# Side-chain chemistry at a nanobody interface with a PqqD family protein

An exposed strand offers backbone hydrogen bonds to almost any sequence, so a binder must draw its specificity from the side chains around them. The target here, an HPr-rel-A system PqqD family protein from an unclassified Bacteroidota, presents such a strand beside helices bearing both nonpolar and acidic groups. All structures and binding effects below are model predictions, not experimental findings.

Target sequence: MQINKNIAISDSGFLFNPATGESYSLNTTGTELLNLIKEGKTLDEITSIFIEKYDTDKITVEKDYQDFTEVIMQYNLSESDAK

Starting nanobody: EVQLVESGGGLVQAGDSLRLSCTASGRTSSIILVAWFRQAPGKEREFVSVIRWSDLATDYADSVRGRFSISADSAKNTVYLQMNSLKPEDTAVYYCAVHTKPDGITRLVPESFDHWGQGTQVTVSS

This is the structural model for those sequences.
């Protein structure tokens, strides 16, 4: 998945989509996840980072990644989305 | 339950400043985001500014960035919107609203906010 390159993400966890004019608030883990996706990290790389940083497991991280990316697609924040 | 009361609206001239207040009561520990929205006659409510309660991080709609400032006094459970360099286009009913659900990502639209104040009128004459 690739995040739309025009999306502005602040260090404080706010996001703006200039194509729609909409703004979003992210929690801490959502901000970390979005930044890793924007850097081009794979699911495996992200899973390894979160397992090492947090007291969590692979299945939990993969579920959270899938839930997060589904929402990103629904909001038209990804470049793989035709709309 | 969270209750919100806005105050500070009024009639001012273009170029003037005005400060709005939003005081929260009830289960204020559940508050995650406090936002200001506004609604001009015949238009939909639009996002103005937001503050995240946990770290006081802020964001603004582009139309008000650099002119409006949101802040909080957590001891008083109060959020302020300082509005400077007001324009006739800022004329609207201003609403305070809170988001209380622990979502990973929250779209800053009226549908995402679960408790609302009754609004305070701001009128900017040219």
């Amino acid at each position: 998945m690739q995040i739309n390159k025009n999306i502005a993400i602040s260090d404080s966890g706010f996001l703006f989509n200039p194509a729609t004019g909409e703004s979003y608030s992210l929690n801490t883990t959502g901000t970390e996840l979005l930044n890793l996706i924007k850097e081009g990290k794979t699911l495996d790389e992200i899973t390894s980072i979160f397992i090492e940083k947090y007291d969590t497991d692979k299945i939990t991280v993969e579920k959270d990644y899938q839930d997060f990316t589904e929402v990103i697609m629904q909001y038209n924040l990804s470049e793989s989305d035709a709309k | 339950e969270v209750q919100l009361v806005e105050s500070g609206g009024g009639l001012v001239q273009a170029g003037d400043s005005l400060r709005l207040s939003c005081t929260a009561s009830g289960r204020t520990s559940s508050i995650i985001l406090v936002a200001w929205f506004r609604q001009a006659p015949g238009k939909e409510r639009e996002f103005v500014s937001v503050i995240r309660w946990s770290d006081l991080a802020t964001d603004y709609a582009d139309s008000v960035r650099g002119r409006f400032s949101i802040s909080a006094d957590s001891a008083k459970n109060t959020v302020y919107l300082q509005m400077n360099s007001l324009k006739p286009e800022d004329t609207a009913v201003y609403y305070c609203a809170v988001h209380t659900k622990p979502d990973g990502i929250t779209r800053l639209v009226p549908e995402s906010f679960d408790h609302w104040g009754q609004g305070t009128q701001v009128t900017v004459s040219s």

Residues are numbered sequentially along each chain, without an antibody numbering scheme. The nanobody's CDR3 pairs with the backbone of target S23, S25 and N27, while CDR2 covers target F14. Substitutions are always in the binder, and each variant is compared with the working design, the best obtained up to that point.

## CDR3 along the target strand

The first variant combines I105→L and T106→Q. I105 rests against target Y24, L26, V71 and Y75, and T106 pairs with the backbone of target S25. What the pair does to predicted binding is weaken it. The new residues keep the same partners, so the contacts offer no explanation. Both substitutions remove a β-branched side chain, a type that favors extended backbones, but their effects cannot be separated.

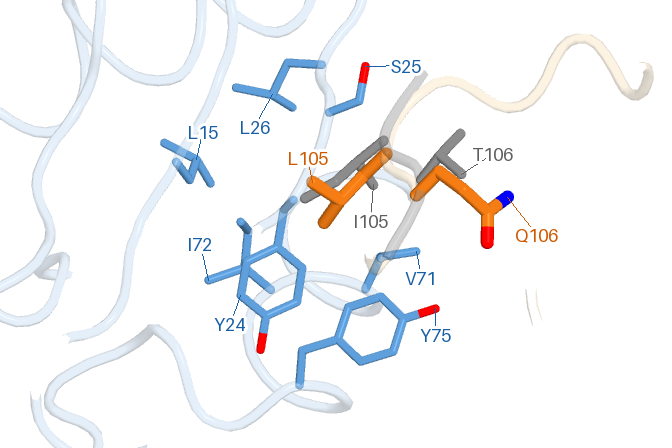
I105→L and T106→Q near target Y24, S25, L26, V71 and Y75, with old side chains in gray, new ones in orange and target residues in blue. Here and below, any dashes link polar atoms that lie close in one sampled model; some don't hold up in repeat predictions, and the text doesn't count them.

G104→P and L108→P are introduced together, at residues that pair with the backbone of target N27 and S23, respectively. Our calculations indicate that they strongly disfavor complex formation, and no reliable binding arrangement emerges. Proline lacks an amide hydrogen and restricts the backbone, so either substitution could disrupt the pairing.

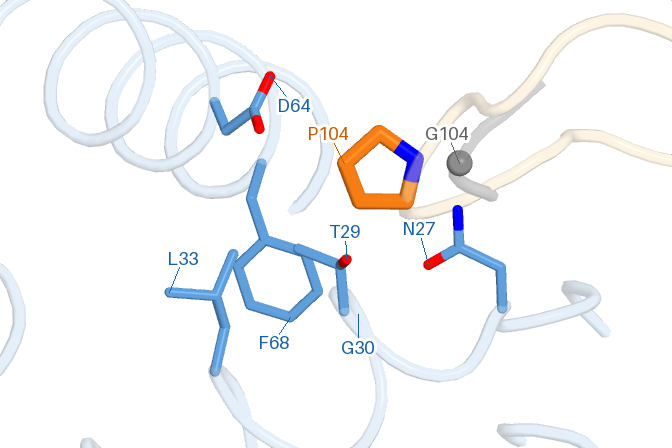
G104→P with target N27, T29, G30, D64 and F68.

R107→K alters a residue that forms a salt bridge with target E22 and lies against Y24 and Y75. The thing to know about this substitution is that it strengthens the modelled interaction, and it enters the working design. Lysine retains these contacts, while the backbone of binder D103 gains a hydrogen bond to target N27. The slimmer cation may let the loop settle more closely.

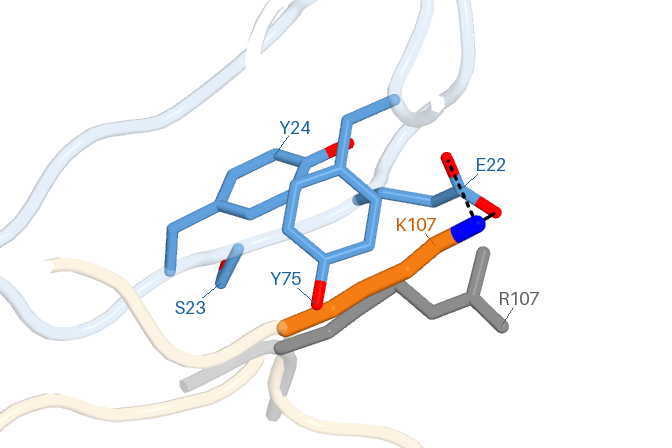
R107→K with target E22, S23, Y24 and Y75.

T106→S removes a methyl group from the residue paired with target S25. Its predicted effect is to weaken binding, and threonine stays. The backbone hydrogen bond survives, which suggests that branching matters through the conformation it encourages.

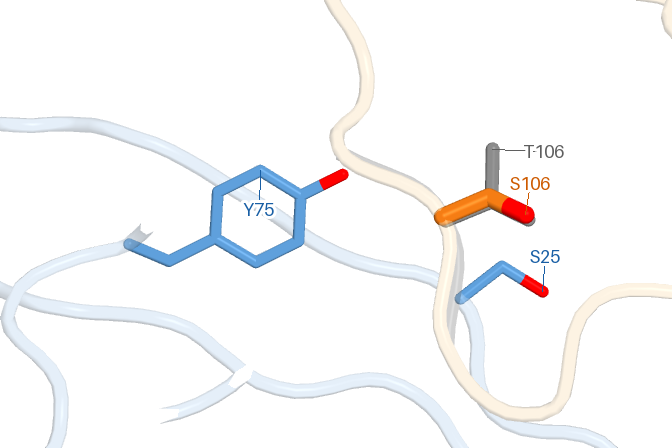
T106→S with target S25 and Y75.

## CDR2 and the margins of the site

R52→Y replaces an arginine that leans on target F14 and hydrogen-bonds to S25 and to the backbone of S12 and L26. Our calculations indicate that it strongly disfavors the complex, so it is dropped. Tyrosine contacts F14, S25, L26 and N27 but loses the bond to S12, and binder A57 leaves F14. A rigid ring probably cannot bridge separate backbone segments as the flexible arginine does.

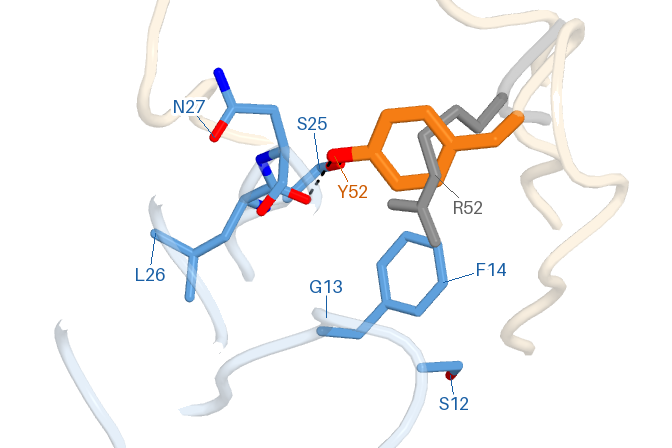
R52→Y with target S12, F14, S25, L26 and N27.

D103→G removes the side chain of a CDR3 residue that reaches target N27 through its backbone. The modelled interaction is essentially unaffected, and aspartate is retained. The N27 bond persists and binder R52 gains one to the backbone of target G13. The carboxylate appears to contribute little.

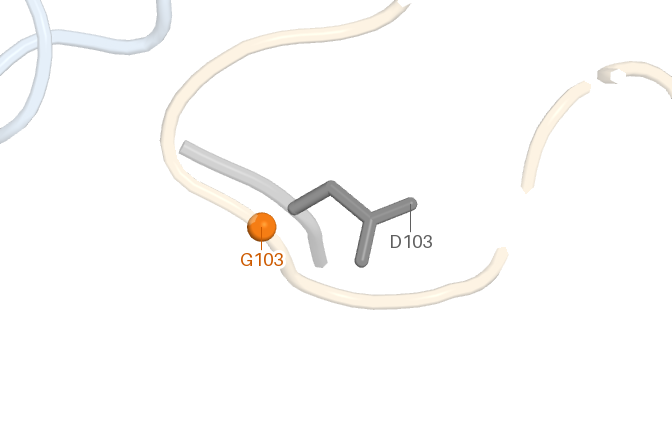
D103→G, with no target residue near enough to be drawn.

T58→V changes a CDR2 residue that only grazes target S12 and F14. What it does to predicted binding is leave it about as it is, and it is not adopted. Valine is equally peripheral, so exchanging a hydroxyl for a methyl probably has little to act on.

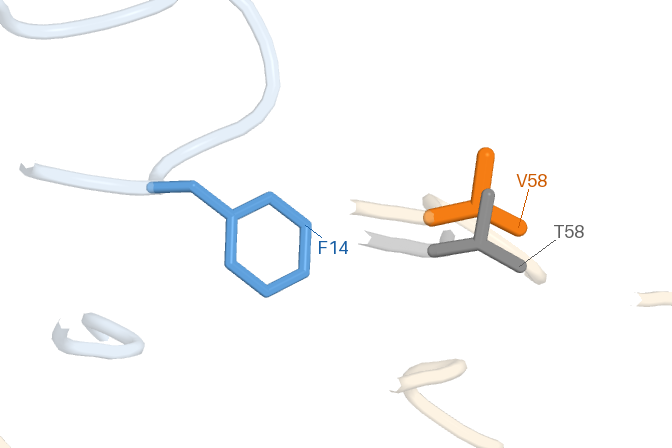
T58→V with target F14.

L108→N puts an amide in place of a leucine that pairs with target S23 and lies over S23 and Y24. Our calculations find it roughly neutral, and leucine stays. Asparagine keeps those contacts and adds hydrogen bonds to S23 and S25. Binder R52 shifts from target F14 and S25 toward N27, and binder S54 bonds to target T28. These gains and losses may cancel.

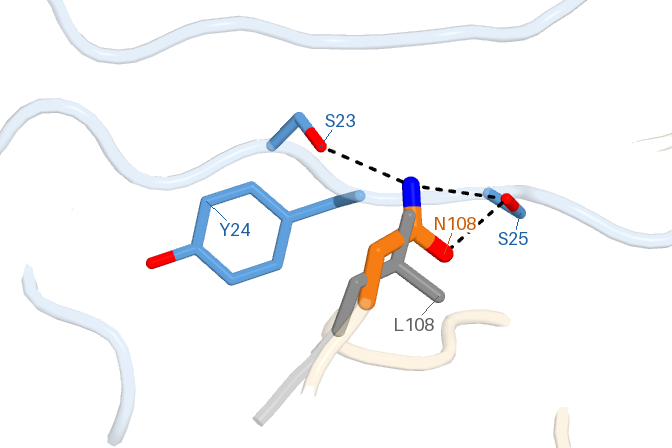
L108→N with target S23, Y24 and S25.

L33→F enlarges the CDR1 residue touching target S25. It leaves the modelled interaction much the same and is set aside. The ring extends to target L26 and N27, but binder R52 again gives up F14 and S25, this time for N27 and T31, while binder S54 reaches target T28. The added bulk seems only to redistribute contacts.

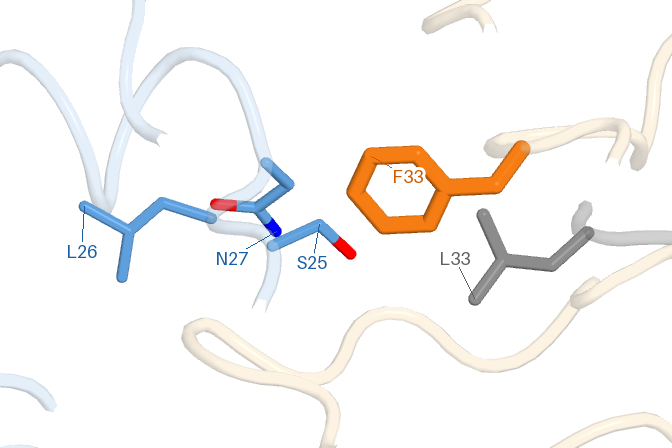
L33→F with target S25, L26 and N27.

## The helical face and its surroundings

G104→H adds a side chain where glycine offers only a backbone bond to target N27. What it does to predicted binding is strengthen it, and histidine joins K107 in the working design. The backbone bond remains, while the new residue hydrogen-bonds to target N27 and T29 and meets G30 and F68. It likely fills space that glycine leaves empty.

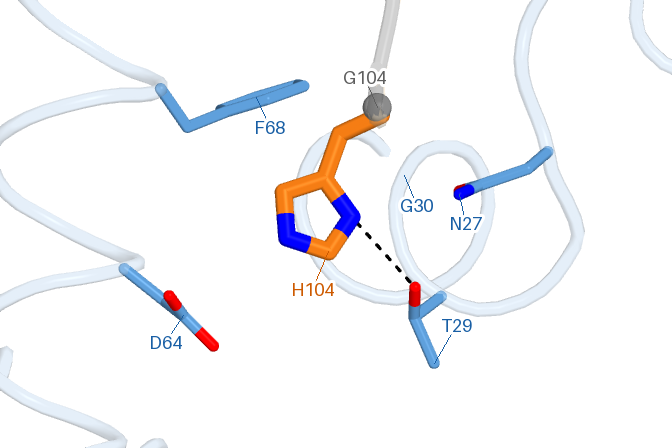
G104→H with target N27, T29, G30, D64 and F68.

H104→L exchanges that ring, with its bonds to target N27 and T29, for a hydrocarbon. Our calculations indicate little change in complex formation, so histidine remains. Leucine keeps the backbone pairing and nestles against T29, G30, D64 and F68. Nonpolar contact can apparently stand in for the side-chain hydrogen bonds.

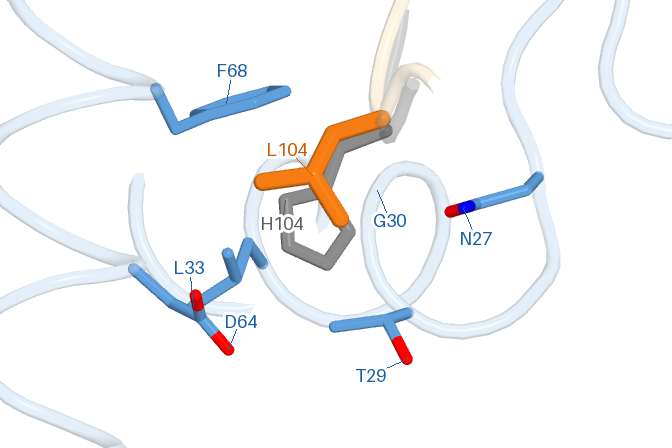
H104→L with target N27, T29, G30, D64 and F68.

D103→N neutralizes the neighboring residue, whose backbone bonds to target N27. It leaves the predicted interaction essentially alone and is not kept. The bond is preserved, as with glycine, again suggesting that the main chain does the work here.

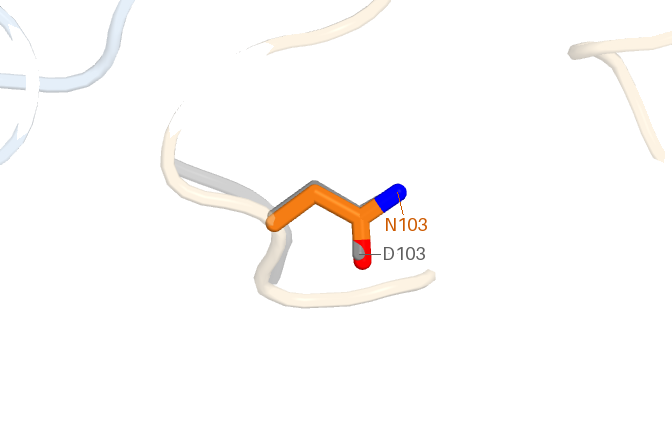
D103→N, with no target residue in drawing range.

## Nonpolar patches on either side of the strand

V50→S alters a CDR2 residue in contact with the ring of target F14. Its predicted effect is weaker binding, and valine is retained. Serine scarcely reaches F14, and being smaller and polar it presumably covers the aromatic surface poorly.

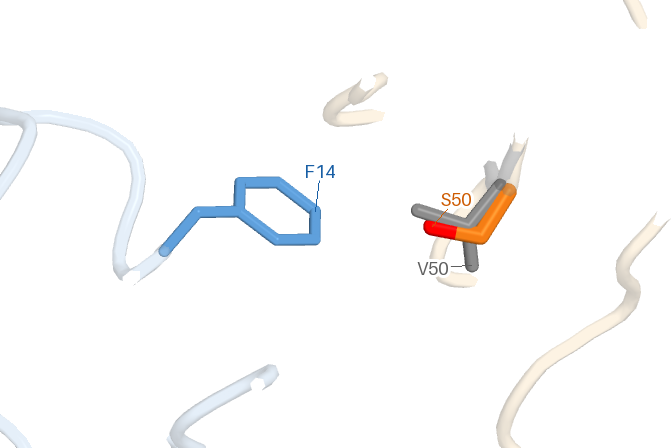
V50→S with target F14.

I105→T changes an isoleucine that now touches target F68 as well as Y24, L26, V71 and Y75. Our calculations indicate that it strongly disfavors the complex, and it is discarded. Threonine loses F68, and binder H104 loses both its F68 contact and its bond to T29. Because branching is preserved, the likely cause is a shorter, hydroxyl-bearing side chain in a hydrophobic pocket.

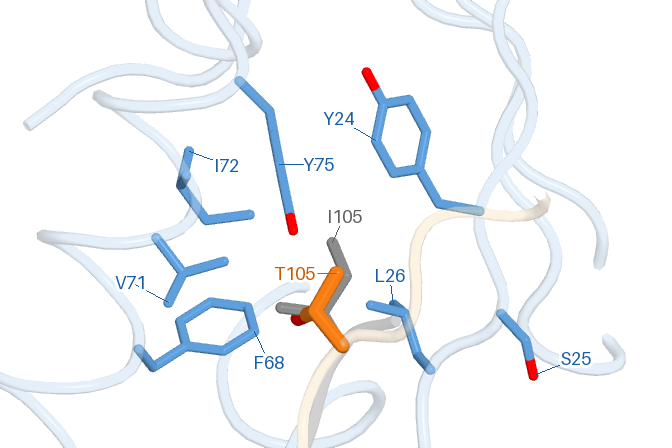
I105→T with target Y24, L26, F68, V71 and Y75.

H104→M and T106→V are made together. Histidine contacts target N27, T29, G30 and F68, and threonine pairs with S25. The combination strengthens the modelled interaction, and both substitutions are carried forward. Methionine lies against N27, T29, D64 and F68, and both positions keep their backbone bonds. A flexible nonpolar chain may fit the helical face well, and valine preserves branching, but neither can be credited alone.

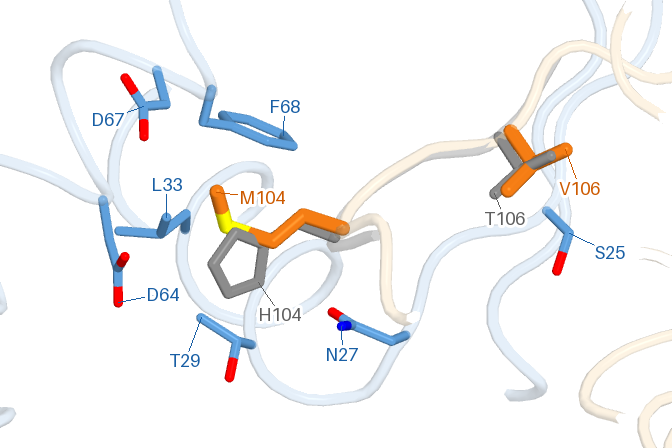
H104→M and T106→V with target S25, N27, T29, D64 and F68.

M104→Q substitutes a polar chain of similar length for the methionine touching target N27, T29, D64 and F68. What it does to predicted binding is weaken it, so methionine stays. Glutamine keeps N27 and F68 and hydrogen-bonds to T29, but loses D64. Together with the histidine and leucine results, this suggests that a close fit matters more than a bond to T29.

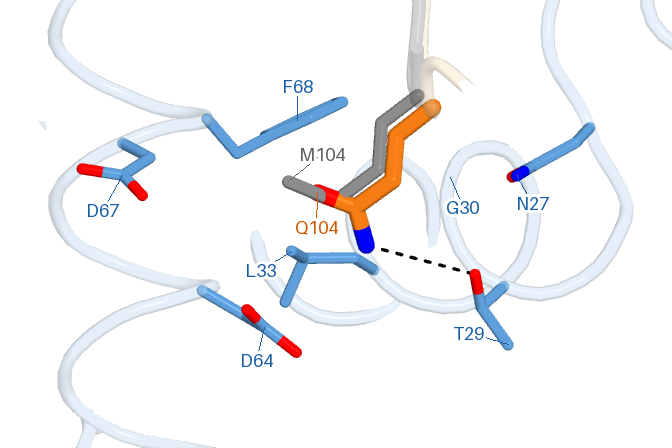
M104→Q with target N27, T29, D64 and F68.

V106→Q and L108→W alter the residues paired with target S25 and S23, the leucine also touching Y24. Our calculations indicate that they strongly disfavor complex formation, and neither is kept. Both backbone bonds persist and tryptophan reaches target F14 and S25, but binder V50 loses F14 and binder R52 loses its bond to S25. Crowding by the indole, loss of branching at 106, or both could be responsible.

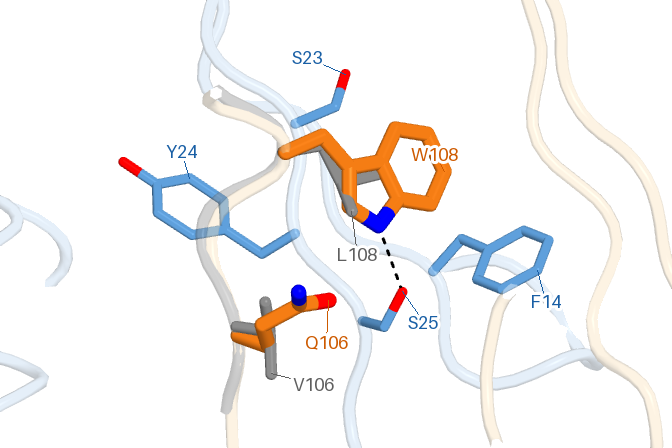
L108→W and V106→Q with target F14, S23, Y24 and S25.

## What the target asks of a binder

The best design carries G104→M, T106→V and R107→K. It is predicted to bind far better than the starting nanobody, with a confidently modelled interface.

Final sequence: EVQLVESGGGLVQAGDSLRLSCTASGRTSSIILVAWFRQAPGKEREFVSVIRWSDLATDYADSVRGRFSISADSAKNTVYLQMNSLKPEDTAVYYCAVHTKPDMIVKLVPESFDHWGQGTQVTVSS

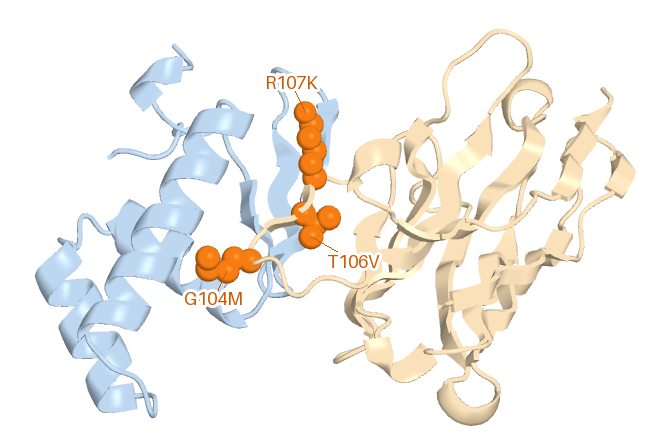
The final complex, with the target in pale blue, the binder in pale orange and side chains that differ from the start as orange spheres.

The predictions favor a CDR3 whose residues 104, 106 and 108 pair with the backbone of target N27, S25 and S23. Along it, they favor a side chain at 104 that fits against target T29 and F68, methionine in the best design, and isoleucine at 105 for the hydrophobic pocket. They prefer a β-branched residue at 106, and lysine over arginine at 107 beside target E22. In CDR2, they favor valine at 50 over target F14 and arginine at 52 to bridge the target backbone. Binder positions 33, 58 and 103 tolerate the substitutions tried, and 108 accepts asparagine.

The predictions disfavor small polar residues at 50 and 105, tyrosine at 52, glutamine at 104 and serine at 106. Prolines in the paired segment, leucine at 105, glutamine at 106 and tryptophan at 108 also warrant caution, although each appears only alongside another substitution.